Engineer: The binder covers a patch of loops and a short stretch of strand on a non-heme iron oxygenase ferredoxin subunit.

The target is: MAFIEVAKLKDLEPGQAKHVKANNQEIAIFNVDGNIYATTNICLHVGGPLGEGNLEGNTITCPWHGWQYDVINGQCKTIPTFKLQTYKVKIENGKIMVDV

The starting minibinder, of 78 residues, is: QSRRFLLEAREDLRVVEREESEAAIARGRRRMARRFPSPEYALIFEADARFVLELKRKGDRAKLRRFRRHLDARIAAQ

In silico complex, binder last:
């Protein structure tokens, strides 16, 4: 596992979500009021792209079928026993680094 | 079991779409709970059913077609 640059901080504004790829992993990154979080991009339902969804507060809504997740801890709000893979994030010289 | 769930859910979701009713959702949820031991299957069905009902009532035919395609693709991948 290693920190890999996936985006520049200036390109992920508060309230935005993005799909990125690192080390052959599909990853979604989120800016929640200036704090950057990362999860798998793959919705646990049928694989929809979470980084292309709608982010409201700390809740991402999958664009395919509306499953919802807490992006900070990965908790599925739609099916409470499900949890997304999350990744550690650090900001280095204006770069978003994800530990993959 | 997962493929079997998806096939049976697809049939019950068609009923929800056709009847446009909470009663159809409740019937499908009860059927999933009887047929599949994991409680998550009934919850997954209900979430999908409410999404389908919402889209049907809004007349969002494009999202309904997309939902069906994703479900069919998931079934085919099993």
């Amino acid at each position: 596992m290693a920190f890999i640059e996936v985006a520049k901080l200036k390109d992920l504004e508060p309230g935005q979500a993005k799909h990125v790829k690192a080390n052959n992993q599909e990853i979604a990154i989120f800016n929640v009021d200036g704090n950057i979080y990362a999860t798998t991009n793959i919705c646990l339902h049928v694989g929809g792209p979470l980084g292309e969804g709608n982010l409201e507060g700390n809740t991402i809504t999958c664009p395919w079928h509306g499953w919802q997740y807490d992006v900070i801890n990965g908790q599925c709000k739609t099916i409470p026993t499900f949890k997304l893979q999350t990744y550690k994030v650090k900001i280095e010289n204006g770069k978003i680094m994800v530990d993959v | 079991q997962s493929r079997r769930f998806l096939l049976e859910a697809r049939e019950d979701l068609r009923v929800v779409e056709r009847e446009e009713s909470e009663a159809a959702i409740a019937r499908g949820r009860r059927r999933m709970a009887r047929r599949f031991p994991s409680p998550e299957y009934a919850l997954i069905f209900e979430a999908d059913a409410r999404f389908v009902l919402e889209l049907k009532r809004k007349g969002d035919r494009a999202k309904l077609r997309r939902f069906r395609r994703h479900l069919d693709a998931r079934i085919a991948a099993q």

Analyst: Every structure and effect on binding here is computed, not measured. The starting design has no reliable placement on the target.

Engineer: What do the binder replacements Glu40→Lys and Leu43→Met in helix 3, with Arg66→Val in helix 4, do?

Analyst: The old residues have no assignable contacts. Predicted binding is reduced. Placement stays uncertain, so contacts cannot explain why.

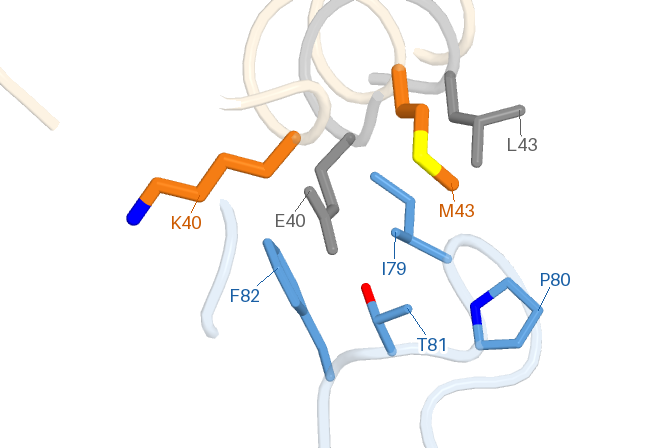
Glu40→Lys and Leu43→Met near target Ile79 to Phe82, with old side chains gray, new ones orange and target residues blue. The close-ups each come from a single predicted structure, whose polar contacts are dashed; the text follows the consensus of the predictions, so the two can differ.

Engineer: And Arg66→Trp alone, again with no known contacts to lose?

Analyst: Predicted binding is improved, and this variant becomes the baseline. Trp66 rests against target Trp64 and His65, whose rings probably give its broad indole a surface to settle on.

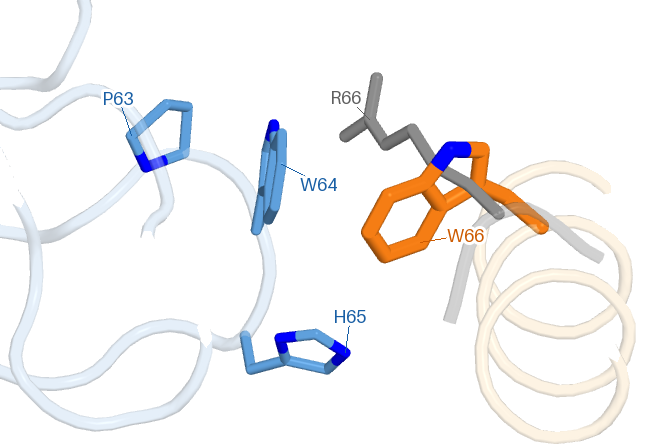
Arg66→Trp beside target Pro63, Trp64 and His65.

Engineer: What about Asp48→Leu in helix 3 with Arg74→Thr in helix 4?

Analyst: Asp48 grazes target His45, His65 and Trp67, while Arg74 lies against target Val46. The pair is predicted to weaken binding greatly, and placement becomes uncertain. Losing either the carboxylate or the long side chain could be responsible.

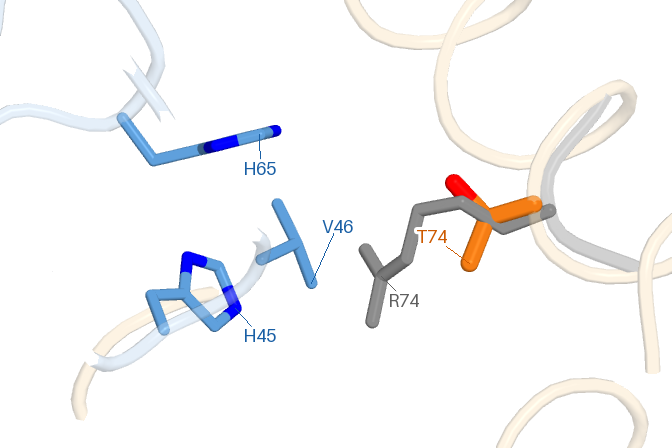
Arg74→Thr, overlaid on the earlier pose, near target His45, Val46 and His65.

Engineer: Suppose Asp48→Glu comes with Phe67→Arg?

Analyst: Asp48 has those same light contacts, and Phe67, in helix 4, leans on target His65. This variant is far inferior by the score. It has no dependable pose, leaving the cause open.

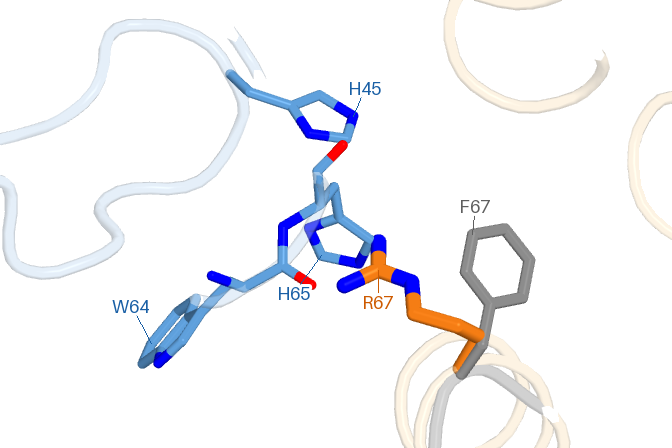
Phe67→Arg, overlaid on the earlier pose, near target His45, Trp64 and His65.

Engineer: And if Phe67→Asp alone replaces that ring against target His65?

Analyst: Predicted binding is greatly improved, and Asp67 joins the baseline. It hydrogen-bonds to His65, suggesting that a short polar partner suits this imidazole better than a phenyl ring does.

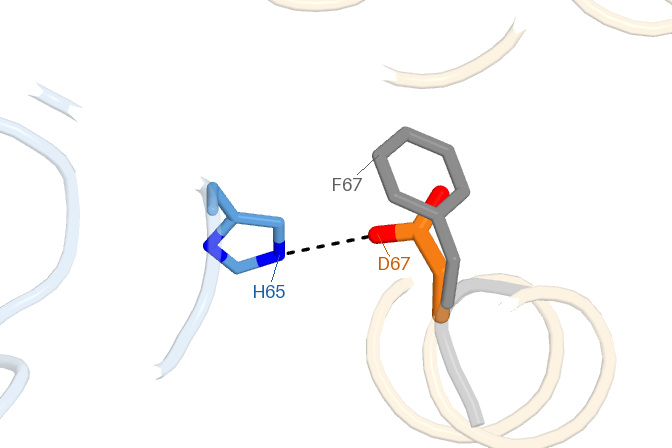
Phe67→Asp beside target His65.

Engineer: How do Leu43→Trp and Trp66→Thr fare?

Analyst: Leu43 touches target Ile79, and Trp66 covers target Trp64 and His65. Predicted binding is sharply reduced, with no clear docking position. Crowding at 43 or lost ring contact at 66 might explain it.

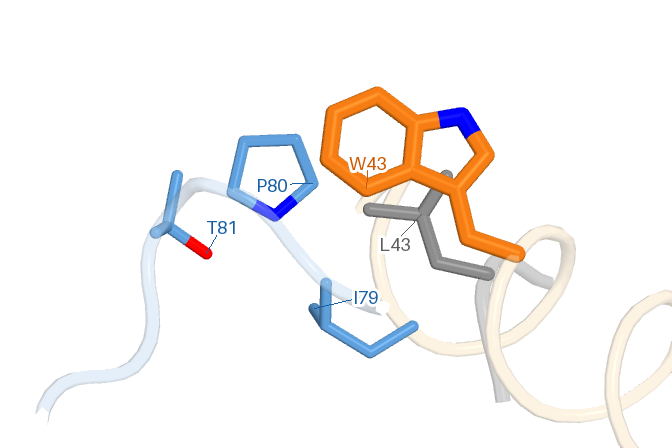
Leu43→Trp near target Ile79, Pro80 and Thr81.

Engineer: What if only the indole on those two rings changes, through Trp66→Glu?

Analyst: That is predicted to weaken binding greatly. Glu66 finds no stable partner, Leu43 leaves target Ile79, and Asp67 loses its hydrogen bond. Binder Glu40 and Asp48 gain hydrogen bonds to target Thr81 and Trp67, respectively, and Phe51 meets target Gly66, apparently without compensating. A carboxylate seems a poor substitute for the indole.

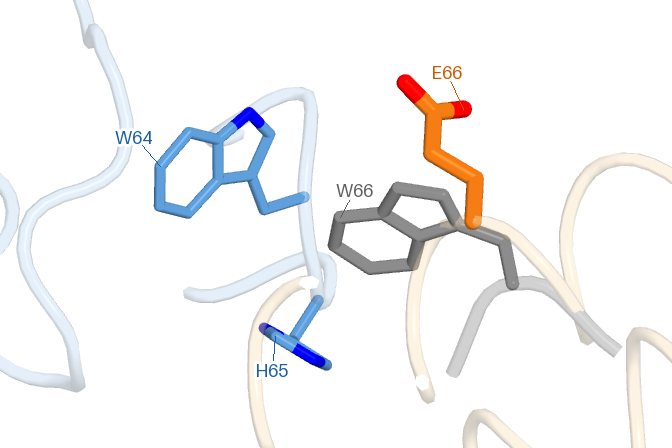
Trp66→Glu beside target Trp64 and His65.

Engineer: What happens with Glu40→Ala, Leu43→Ile and Phe51→Leu?

Analyst: These helix 3 residues contact target Phe82, Ile79 and His65, respectively. The variant is far inferior by the score and cannot be placed reliably. Trimming or reshaping them together may remove too much contact surface.

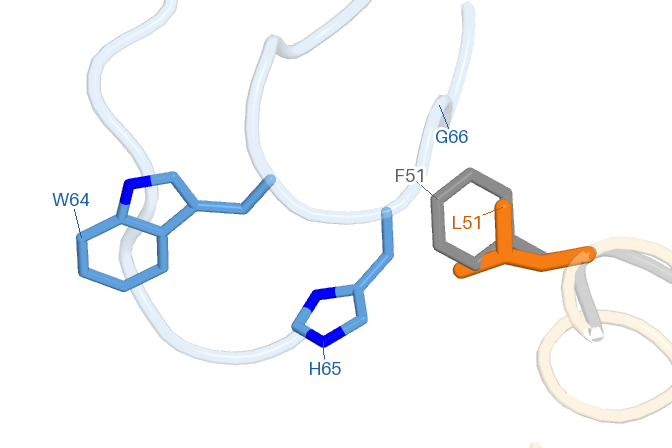
Phe51→Leu, overlaid on the earlier pose, near target Trp64, His65 and Gly66.

Engineer: And Glu40→Asp with Phe51→Arg, where the old residues meet target Phe82 and His65?

Analyst: Predicted binding is improved, and both carry forward. Asp40 keeps the Phe82 contact. Arg51 lies along target His65 and hydrogen-bonds to the backbone of Trp64 and His65. Binder His70 also reaches His65, while Asp67 loses its hydrogen bond and binder Lys63 releases the backbone of target Pro63 and Trp64. Arginine suits exposed carbonyls, but either replacement could supply the gain.

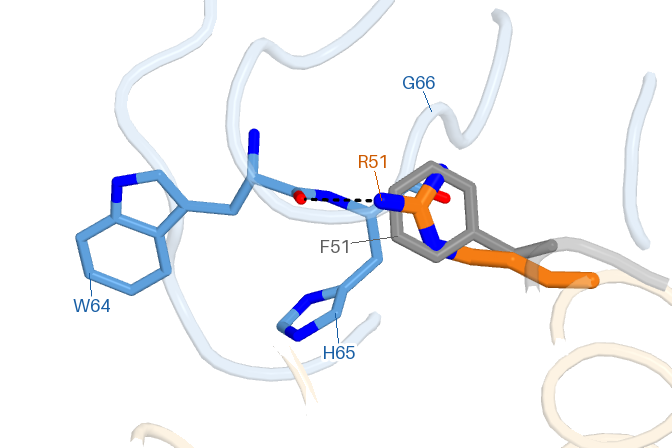
Phe51→Arg beside target Trp64, His65 and Gly66.

Engineer: What does Ala47→Gly do?

Analyst: Ala47, in helix 3, nestles against target Trp67 and Ile79. Removing its methyl is predicted to weaken binding severely, and the pose becomes uncertain. Glycine probably costs both packing and helix stability.

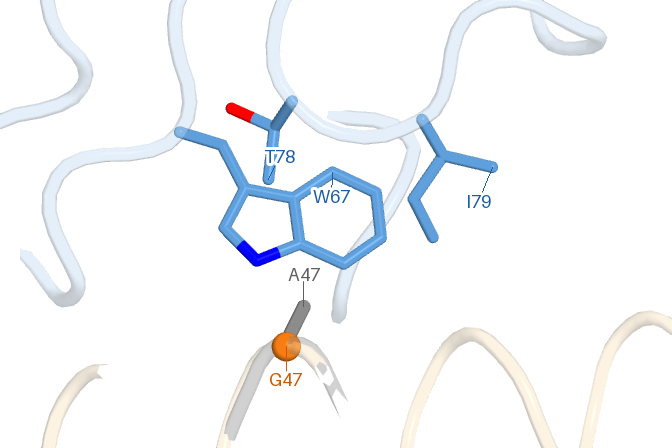
Ala47→Gly, overlaid on the earlier pose, near target Trp67, Thr78 and Ile79.

Engineer: How about Gln1→Pro, Trp66→Arg and Arg74→Phe?

Analyst: Gln1, in the opening loop, hydrogen-bonds to the backbone of target His45. Trp66 covers target Trp64 and His65, and Arg74 touches target Val46. The variant is superior by the score and becomes the baseline.

Pro1 rests on His45, Phe74 on Val46, and Arg66 hydrogen-bonds to the backbone of target Pro63 and Trp64. Binder Leu6 also reaches Val46, and Asp40 adds contact with target Ile79 and a hydrogen bond to Thr81, while binder Leu43 and Ala47 lose their packing. Nonpolar cover for Val46 may help, though no replacement is isolated. Since tryptophan beats arginine at 66 earlier, arginine may either depend on its neighbors or be carried by the other replacements.

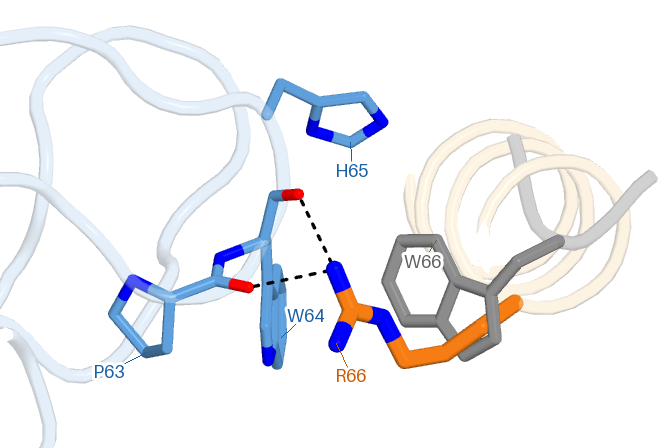
Trp66→Arg beside target Pro63, Trp64 and His65.

Engineer: What if Arg51→Phe replaces the arginine bonded to the backbone of target Trp64 and His65?

Analyst: Predicted binding is essentially unchanged, so Arg51 stays. Phe51 sits against target His65 and Gly66, and binder Lys63 regains its backbone bonds, perhaps compensating. Binder Ile44 loses target Phe82, and Arg66 its bond to target Pro63. Arginine itself seems dispensable at 51.

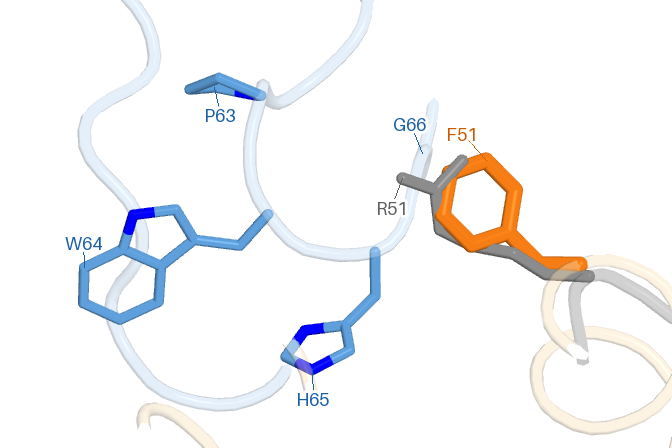
Arg51→Phe near target Pro63 to Gly66.

Engineer: And Leu6→Lys, in helix 1, where leucine touches target Val46?

Analyst: This variant is far inferior by the score. Lys6 hydrogen-bonds to target His45 instead, and binder Asp48 loses a hydrogen bond to target Trp67. A charged side chain is probably poor cover for the nonpolar valine.

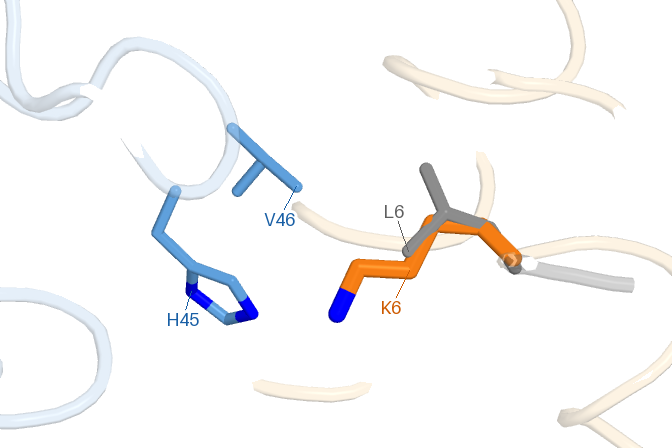
Leu6→Lys beside target His45 and Val46.

Engineer: What comes of Asp40→Pro, Leu43→Phe and Asp67→Glu?

Analyst: Asp40 contacts target Ile79, Thr81 and Phe82, hydrogen-bonding to Thr81. Leu43 brushes target Ile79 and Pro80, and Asp67 meets target His65 through packing and a backbone hydrogen bond. Predicted binding is greatly reduced.

Pro40 and Phe43 touch only Ile79, and Glu67 hardly reaches His65. Binder Pro1 and Phe74 gain target Phe82 and Gly47, but Leu6 leaves target Val46, and Asp48 and Arg66 lose bonds to target Trp67 and Pro63. The whole interface appears to shift, with no single cause identifiable.

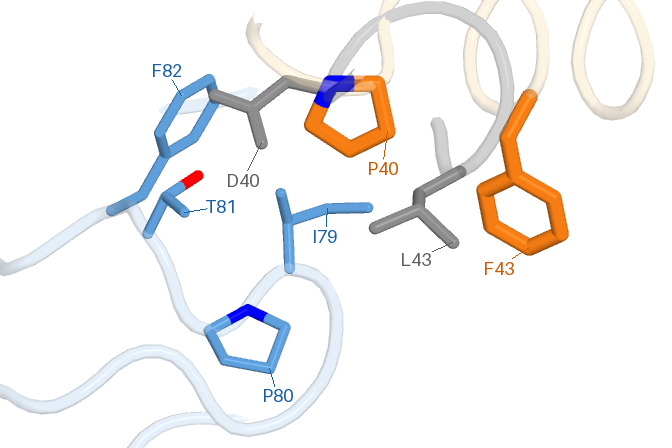
Asp40→Pro and Leu43→Phe near target Ile79 to Phe82.

Engineer: How does Phe74→Tyr affect the ring on target Val46?

Analyst: Predicted binding is about the same, and the baseline keeps Phe74. Tyr74 still covers Val46, although Arg66 loses its bond to target Pro63. The shared ring likely does the work, with the hydroxyl adding little.

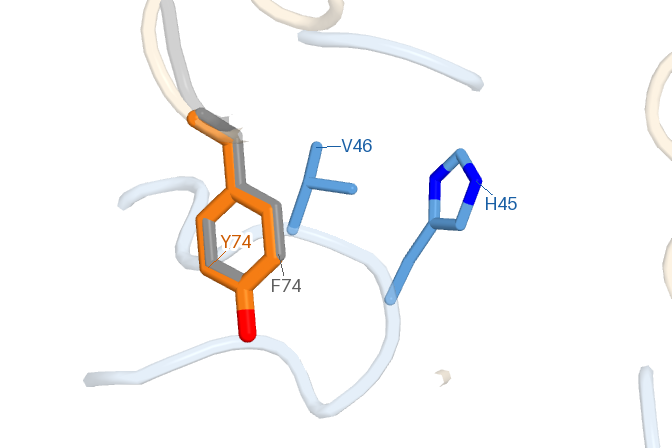
Phe74→Tyr beside target His45 and Val46.

Engineer: And Asp48→His?

Analyst: In this baseline, Asp48 hydrogen-bonds to target His45 and Trp67. Histidine is predicted to weaken binding greatly. It keeps the His45 bond and presses against target His45 and His65, but lacks the Trp67 bond. Binder Leu6 and Asp40 also lose packing on target Val46 and Thr81. A compact carboxylate can accept hydrogen bonds from both rings, a bridge the bulkier imidazole probably cannot make.

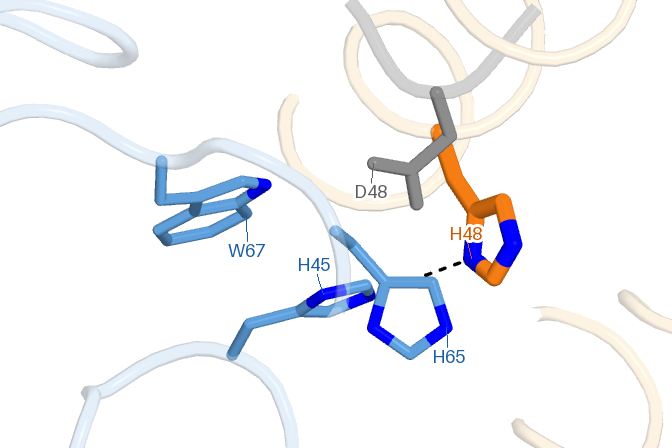
Asp48→His among target His45, His65 and Trp67.

Engineer: What about Arg51→Lys, at the residue bonded to the backbone of target Trp64 and His65?

Analyst: The score leaves the two roughly level, so Arg51 remains. Lys51 lies against His65 without those bonds. As with phenylalanine, binder Lys63 takes up backbone bonds, while Ile44 loses target Phe82 and Arg66 its bond to target Pro63. Covering His65 may be this position's main job.

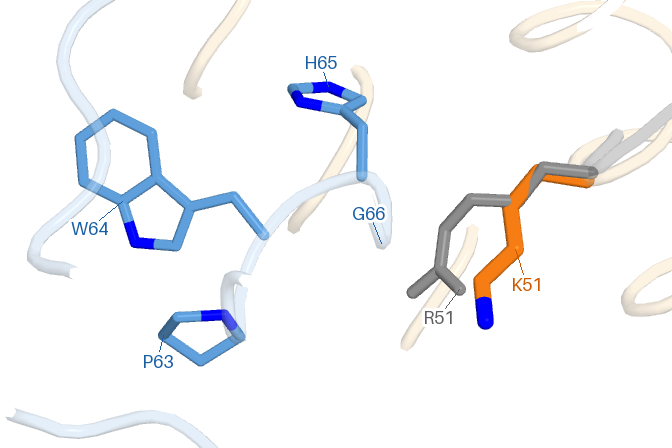
Arg51→Lys near target Pro63 to Gly66.

Engineer: Which design is best overall?

Analyst: The baseline carrying Gln1→Pro, Glu40→Asp, Phe51→Arg, Phe67→Asp and Arg74→Phe, with position 66 back to arginine. It is far superior to the start by the score, and its interface is confidently modelled.

Its sequence is: PSRRFLLEAREDLRVVEREESEAAIARGRRRMARRFPSPDYALIFEADARRVLELKRKGDRAKLRRDRRHLDAFIAAQ

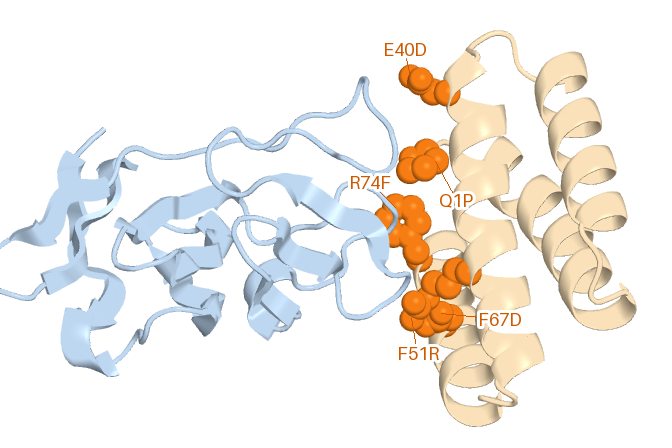
The final complex, with the target pale blue, the binder pale orange and side chains differing from the start as orange spheres.

Engineer: What does this target want from a binder?

Analyst: The predictions favor short acidic side chains by its histidines: Asp48 bridging target His45 and Trp67, and Asp67 against target His65. They favor nonpolar cover for target Val46, from Leu6 and either phenylalanine or tyrosine at 74. Binder Pro1, Asp40, Ile44 and His70 complete the interface, though their individual contributions are untested.

Position 51 accepts arginine, lysine or phenylalanine over target His65. Position 66 can offer tryptophan to the target's rings or, in the final setting, arginine to its backbone. The clearest things to avoid, by these predictions, are lysine at 6, glycine at 47, histidine at 48 and glutamate at 66.